The target is a polymerase nucleotidyl transferase domain-containing protein from Archaea.

Target sequence: MNSEIKILMLLLQNKNEQFTIKKISERANINYKIAYEKIILLQKEGLINVKVFGNSKLCEFSGLFNEKVFETEYLRRKELFKNKDFLIIHNRLSEINFSFVALLFGSYAKGVATKHSDIDILAIGENEKEIRTTLNLLPDKIHLTVISYQQFTKMAKSKEFSVVGEAIKNNIILIGIEEYYRLLNNAR

Starting binder: MMSSRERRREFRRELIEILSEMATLYKRLERLKREVEAAASSSSGSSSSSSSSRELEEIAEELSFALINLQYVMRKLRRLARMLQ

Backbone model:
């Protein structure tokens, strides 16, 4: 795996954590000089923000996107598919013949799920009935919330607690990786 | 003196009672949303009340967001009840 993609993966998985270059080097297992060089490249592309705080540089994902961000999200999803339950869910959702977005969030997306955990899915699209029907054929532990694109945009703009806000904070994109980033950009 | 198992059962019982009350409130909010939607439709049939119709539509939309969030919170609390089994 490319060092730039490793850095992006770390930042996308941990959006609310503050990262120095040293912390990125250690967590991503990348030589410090290489991490520094790749961080400068990612900053030049506009994909990360680097802020000086004291003697340290703090790095975060900028919210801007390109093919590197999409590739990173595909790799994050591929890792999830080592759990066959999510591969089955993905295959069933992929049978739907219209465009929509599906986000895994909650404990499974955070990597802290237990045997008691529900599978939290937020679906964003205009054909709620078909999405619900497709997922109703799966185990009862799936908790599905379905909203329209318009509802997503309005709830994403709000600073109040919402299921949308929770899904944005930490997710793995099951369906519609590019569409999700475009939706999130329009909700700014 | 209560055992750990008895304490967990008591916590679970109380959480289930809270969830039952939330389900009742959820149904009341859902009914209110439908009533607001019906009022908005009746008002939109009159040109002199179009601003009132738009306000009612906005209220119904906010009730929809509240219902979505409440359902999500209730789902999380049901999970906690399962953890107390």
């Amino acid at each position: 795996m490319n060092s730039e993609i490793k850095i992006l993966m770390l930042l996308l998985q941990n959006k609310n954590e503050q990262f120095t270059i040293k912390k990125i080097s250690e967590r991503a297992n990348i030589n410090y000089k290489i991490a520094y060089e790749k961080i400068i490249l990612l900053q030049k592309e506009g994909l990360i923000n680097v802020k000086v705080f004291g003697n340290s540089k703090l790095c975060e994902f900028s919210g801007l996107f390109n093919e590197k961000v999409f590739e990173t999200e595909y790799l994050r999803r591929k890792e999830l598919f080592k759990n066959k339950d999510f591969l089955i869910i993905h295959n069933r959702l992929s049978e739907i013949n219209f465009s929509f977005v599906a986000l895994l969030f909650g404990s499974y997306a955070k990597g802290v799920a237990t045997k008691h955990s529900d599978i939290d899915i937020l679906a964003i699209g205009e054909n709620e009935k078909e999405i619900r029907t497709t997922l109703n054929l799966l185990p009862d532990k799936i908790h599905l919330t379905v909203i329209s694109y318009q509802q997503f945009t309005k709830m994403a703009k709000s600073k109040e607690f919402s299921v949308v806000g929770e899904a944005i904070k930490n997710n793995i994109i099951l369906i519609g990786i590019e569409e999700y980033y475009r939706l999130l950009n329009n909700a700014r | 003196m209560m055992s750990s198992r008895e304490r967990r059962r008591e916590f679970r019982r109380e959480l289930i009672e809270i969830l039952s009350e939330m389900a009742t409130l959820y149904k009341r909010l859902e009914r209110l949303k439908r009533e607001v939607e019906a009022a908005a439709s009746s008002s939109s049939g009159s040109s002199s009340s179009s601003s009132s119709s738009r306000e009612l539509e906005e209220i119904a939309e906010e009730l929809s967001f509240a219902l979505i969030n409440l359902q999500y919170v209730m789902r999380k609390l049901r999970r906690l009840a399962r953890m107390l089994q």

Every structure here is computed rather than measured, so read each effect on binding as a prediction.

Does Q71→D in the binder reduce binding to the target?

Prediction: No, binding holds. Q71, on the binder's second helix, has no lasting contact with the target, and aspartate only grazes the target's H143. The starting binder remains the template, the best design so far, on which each new variant is built.

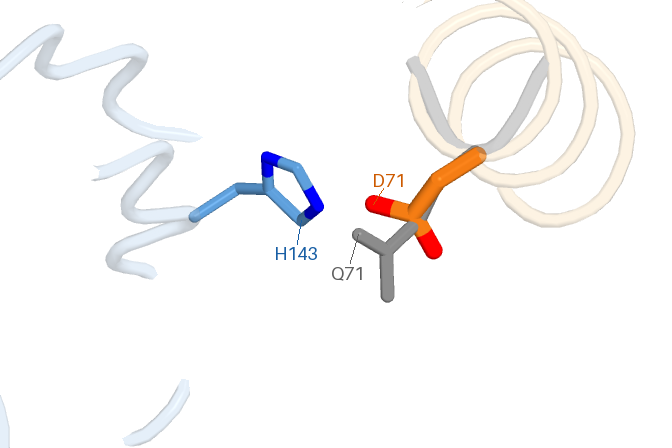
Q71→D near target H143, with the old side chain in gray, the new one in orange and the target's residues in blue. The close-ups each come from a single predicted structure, whose polar contacts are dashed; only those that persist from model to model count as bonds in the text.

Would you keep the N69→M variant or drop it?

Prediction: Drop it; binding suffers. On helix 2, the binder's N69 rests against target S162 and hydrogen-bonds to the backbone of target V163. Methionine has no amide to make that bond, a plausible cause, although the variant cannot be placed reliably on the target.

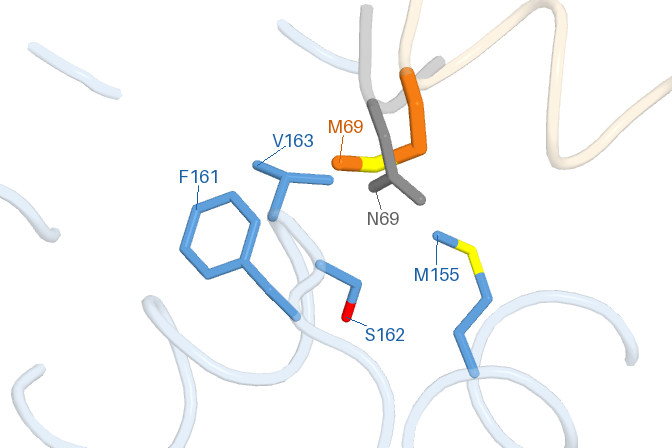
N69→M beside target M155, F161, S162 and V163.

Would you expect F65→M to help this binder engage the target?

Prediction: Yes, it should help greatly. Both side chains reach from helix 2 to the target's Q151, K154 and M155, so flexible methionine may simply fit that surface better than a rigid ring. Nearby, binder E61 trades its packing and salt bridge with target K154 for a hydrogen bond to target Q151. This variant becomes the template.

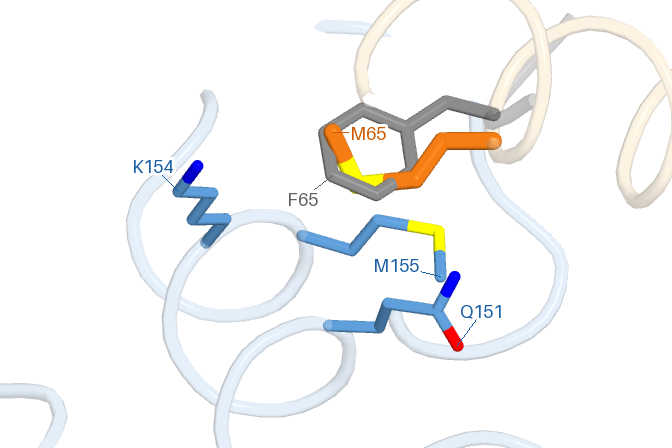
F65→M with target Q151, K154 and M155.

How would you rate R82→A for affinity: positive, negative or null?

Prediction: Null, most likely. Alanine removes a salt bridge between helix 2 and target D118, while binder S64 gains a hydrogen bond to target Q151. The bridge may be worth little, or the new bond may offset its loss. The template keeps R82.

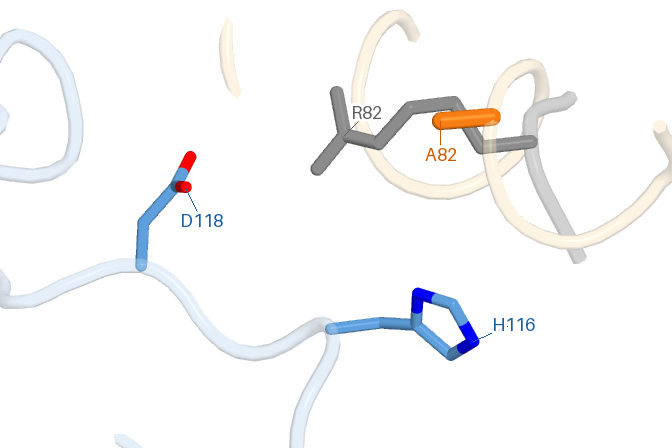
R82→A near target H116 and D118.

Does A40→I make this binder stickier to the target?

Prediction: No, about equally sticky. Position 40 lies on the binder's first helix, where neither residue engages the target, so the larger hydrophobic side chain adds nothing to the interface. The substitution is left behind.

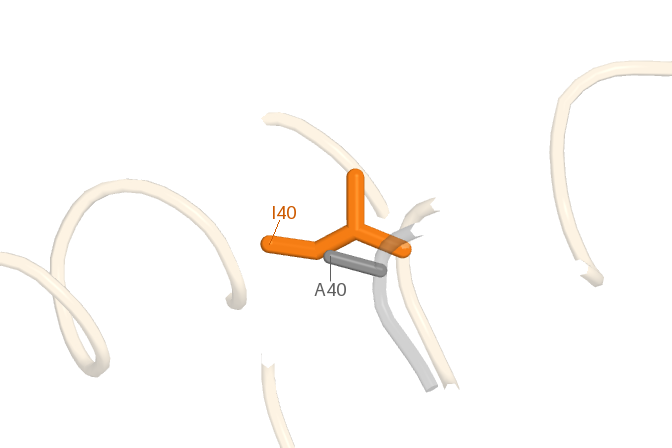
A40→I, with no target residue close enough to be drawn.

Does R82→H reduce binding to the target?

Prediction: No, binding holds. Like alanine, histidine gives up the salt bridge to target D118 and finds no stable partner. Binder R75 picks up a hydrogen bond to target T145, which could compensate, but the two variants together suggest that the bridge is dispensable in this template. R82 stays.

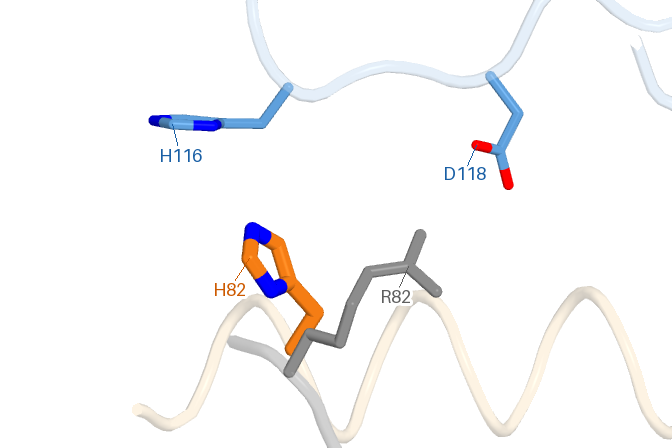
R82→H near target H116 and D118.

Would you keep the S64→D variant or drop it?

Prediction: Either way; binding doesn't shift. Serine at this helix 2 position only brushes target Q151, whereas aspartate hydrogen-bonds to it. Such a bond may do little more than replace bonds to water. The template is unchanged.

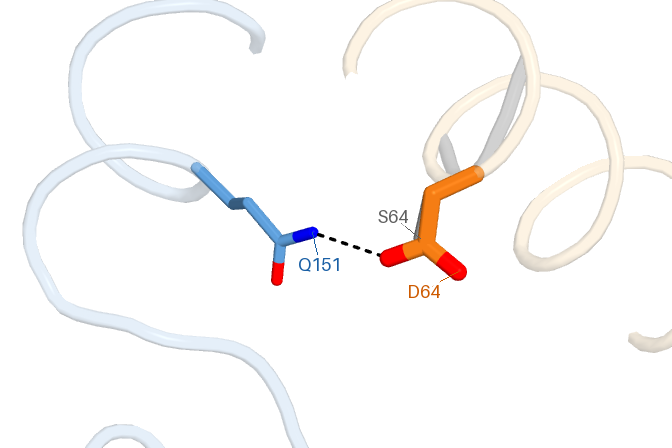
S64→D beside target Q151.

Would you expect M65→K to help this binder engage the target?

Prediction: No, it should hinder engagement severely. Methionine lies against the target's Q151, K154 and M155, but with lysine the model finds no convincing bound arrangement. Lysine is also long and flexible, so its charge is the likely problem: it would sit beside the target's positive K154 and nonpolar M155. The template retains M65.

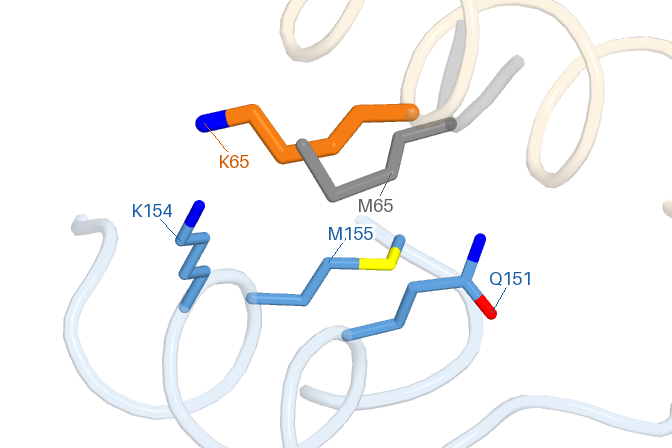
M65→K with target Q151, K154 and M155.

Is Y72→L positive, negative or null for affinity?

Prediction: Strongly negative, most likely. From helix 2, the binder's Y72 nestles against the target's F105, F161, V163 and E166. The leucine variant's position on the target is uncertain, but this largely hydrophobic, aromatic patch plausibly needs a broad ring. The variant is discarded.

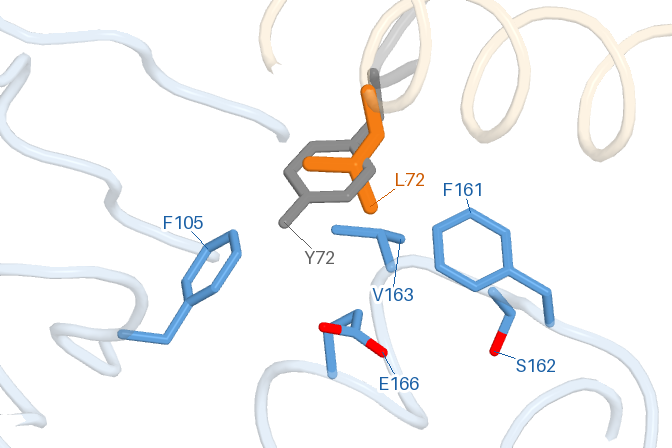
Y72→L among target F105, F161, V163 and E166.

Does R79→E make this binder stickier to the target?

Prediction: Yes, stickier. Arginine here on helix 2 has no consistent partner in the template, while glutamate settles against target S117. Binder K76 also gains a salt bridge to target D120, and binder M83 comes to rest on target H116. These gains seem to outweigh bringing a negative charge close to target D118. This variant, which also carries M65, is the new template.

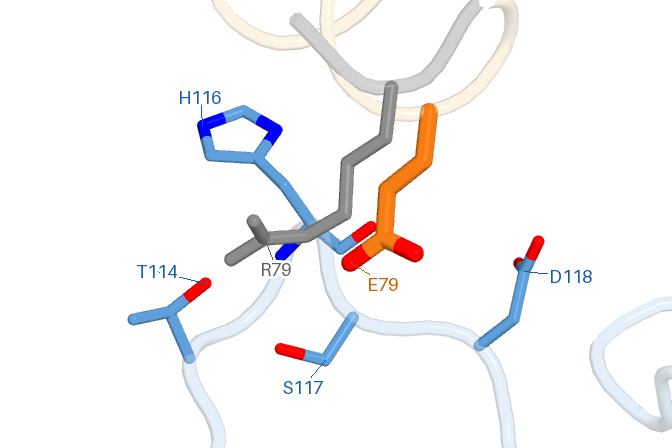
R79→E beside target T114, H116, S117 and D118.

Does E61→F reduce binding to the target?

Prediction: No, binding holds. This helix 2 position exchanges a hydrogen bond to target Q151 for packing against the target's Q150, Q151 and K154, and binder E62 gains a salt bridge to that lysine. The exchange appears to be an even one, and E61 stays.

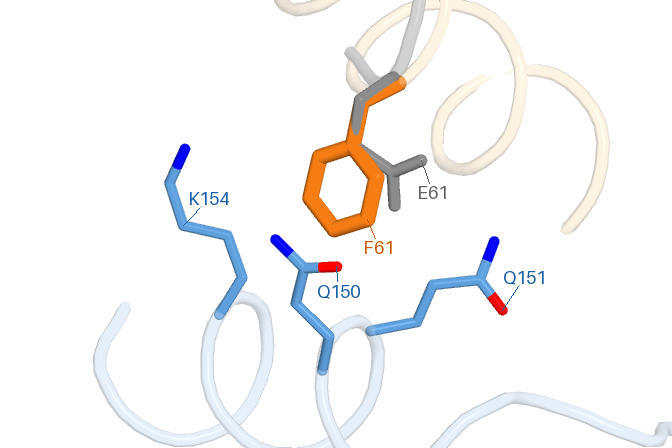
E61→F with target Q150, Q151 and K154.

On the current template, would you keep the Q71→D variant or drop it?

Prediction: Either way; binding doesn't shift. As before, glutamine has no regular partner and aspartate just skims target H143. Having M65 and E79 in the binder does not seem to give this position a role, so the template keeps Q71.

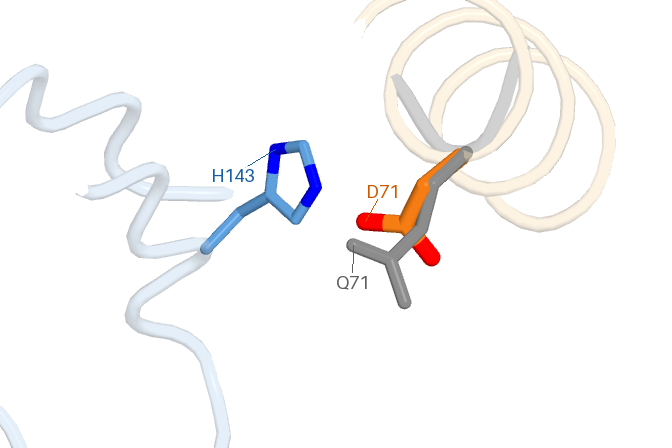
Q71→D near target H143.

Would you expect Y72→L to help the binder engage the target now that E79 is in the template?

Prediction: No, it should hinder engagement greatly. This time leucine is modelled against the same target residues as tyrosine, F105, F161 and V163, while binder M83 loses touch with target H116. Sharing neighbors does not mean fitting equally well: leucine probably covers less of the patch, and it cannot make ring-to-ring interactions. Y72 remains.

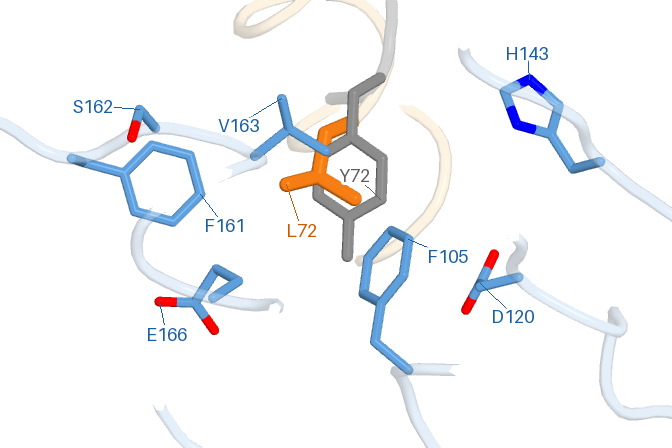
Y72→L among target residues including F105, F161 and V163.

How would you rate R75→S for affinity: positive, negative or null?

Prediction: Positive, most likely. On helix 2, arginine leans on target H143 and hydrogen-bonds both to it and to the backbone of target L144, but it also lies near the target's positive R132. Serine loses those bonds yet still touches H143, and binder R82 now lies against target H116. Relief of charge repulsion may be worth more than the lost bonds. The variant becomes the template.

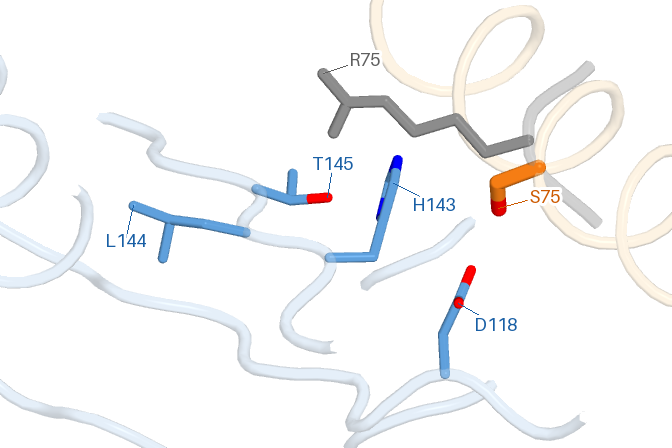
R75→S beside target D118, H143, L144 and T145.

Does N69→D make this binder stickier to the target?

Prediction: No, less sticky. Aspartate preserves both the packing against target S162 and the hydrogen bond to the backbone of target V163, so the contacts do not explain the loss. One possibility is that a charged group is costlier to pull out of water than a neutral amide. N69 is retained.

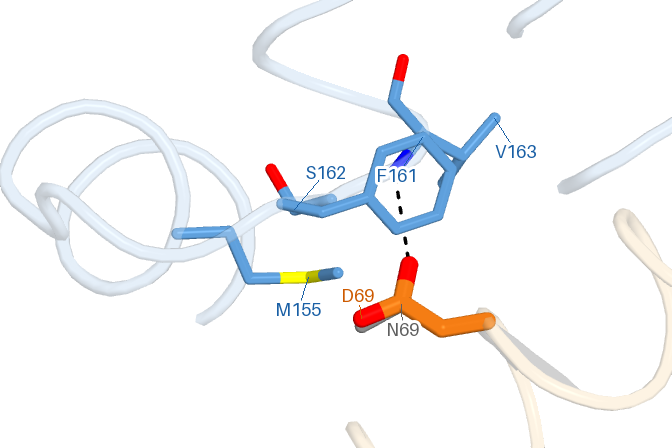
N69→D beside target M155, F161, S162 and V163.

The best design overall carries F65→M/R75→S/R79→E. It is predicted to bind far better than the starting binder, and its interface is modelled with confidence.

Final binder: MMSSRERRREFRRELIEILSEMATLYKRLERLKREVEAAASSSSGSSSSSSSSRELEEIAEELSMALINLQYVMSKLRELARMLQ

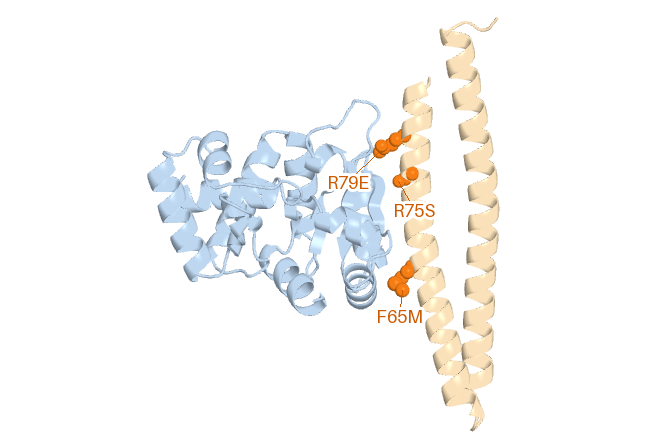
The final complex, with the target in pale blue, the binder in pale orange and the side chains of F65→M/R75→S/R79→E as orange spheres.

The predictions favor a binder that meets this target along helix 2, anchored by positions 65, 69 and 72. Position 65 does best with a flexible, nonpolar methionine against the target's Q151, K154 and M155. Position 69 prefers a neutral amide that bonds to the backbone of target V163, and position 72 prefers tyrosine's ring against the target's F105, F161 and V163.

Farther along the helix, the predictions favor a small, uncharged residue at 75 and glutamate over arginine at 79, with binder K76, R82 and M83 meeting the target from H116 to D120. Binder positions 40, 61, 64, 71 and 82 tolerate the substitutions tried, in the templates tested, without predicted gain. The choices to avoid are lysine at 65, methionine or aspartate at 69, and leucine in place of the ring at 72.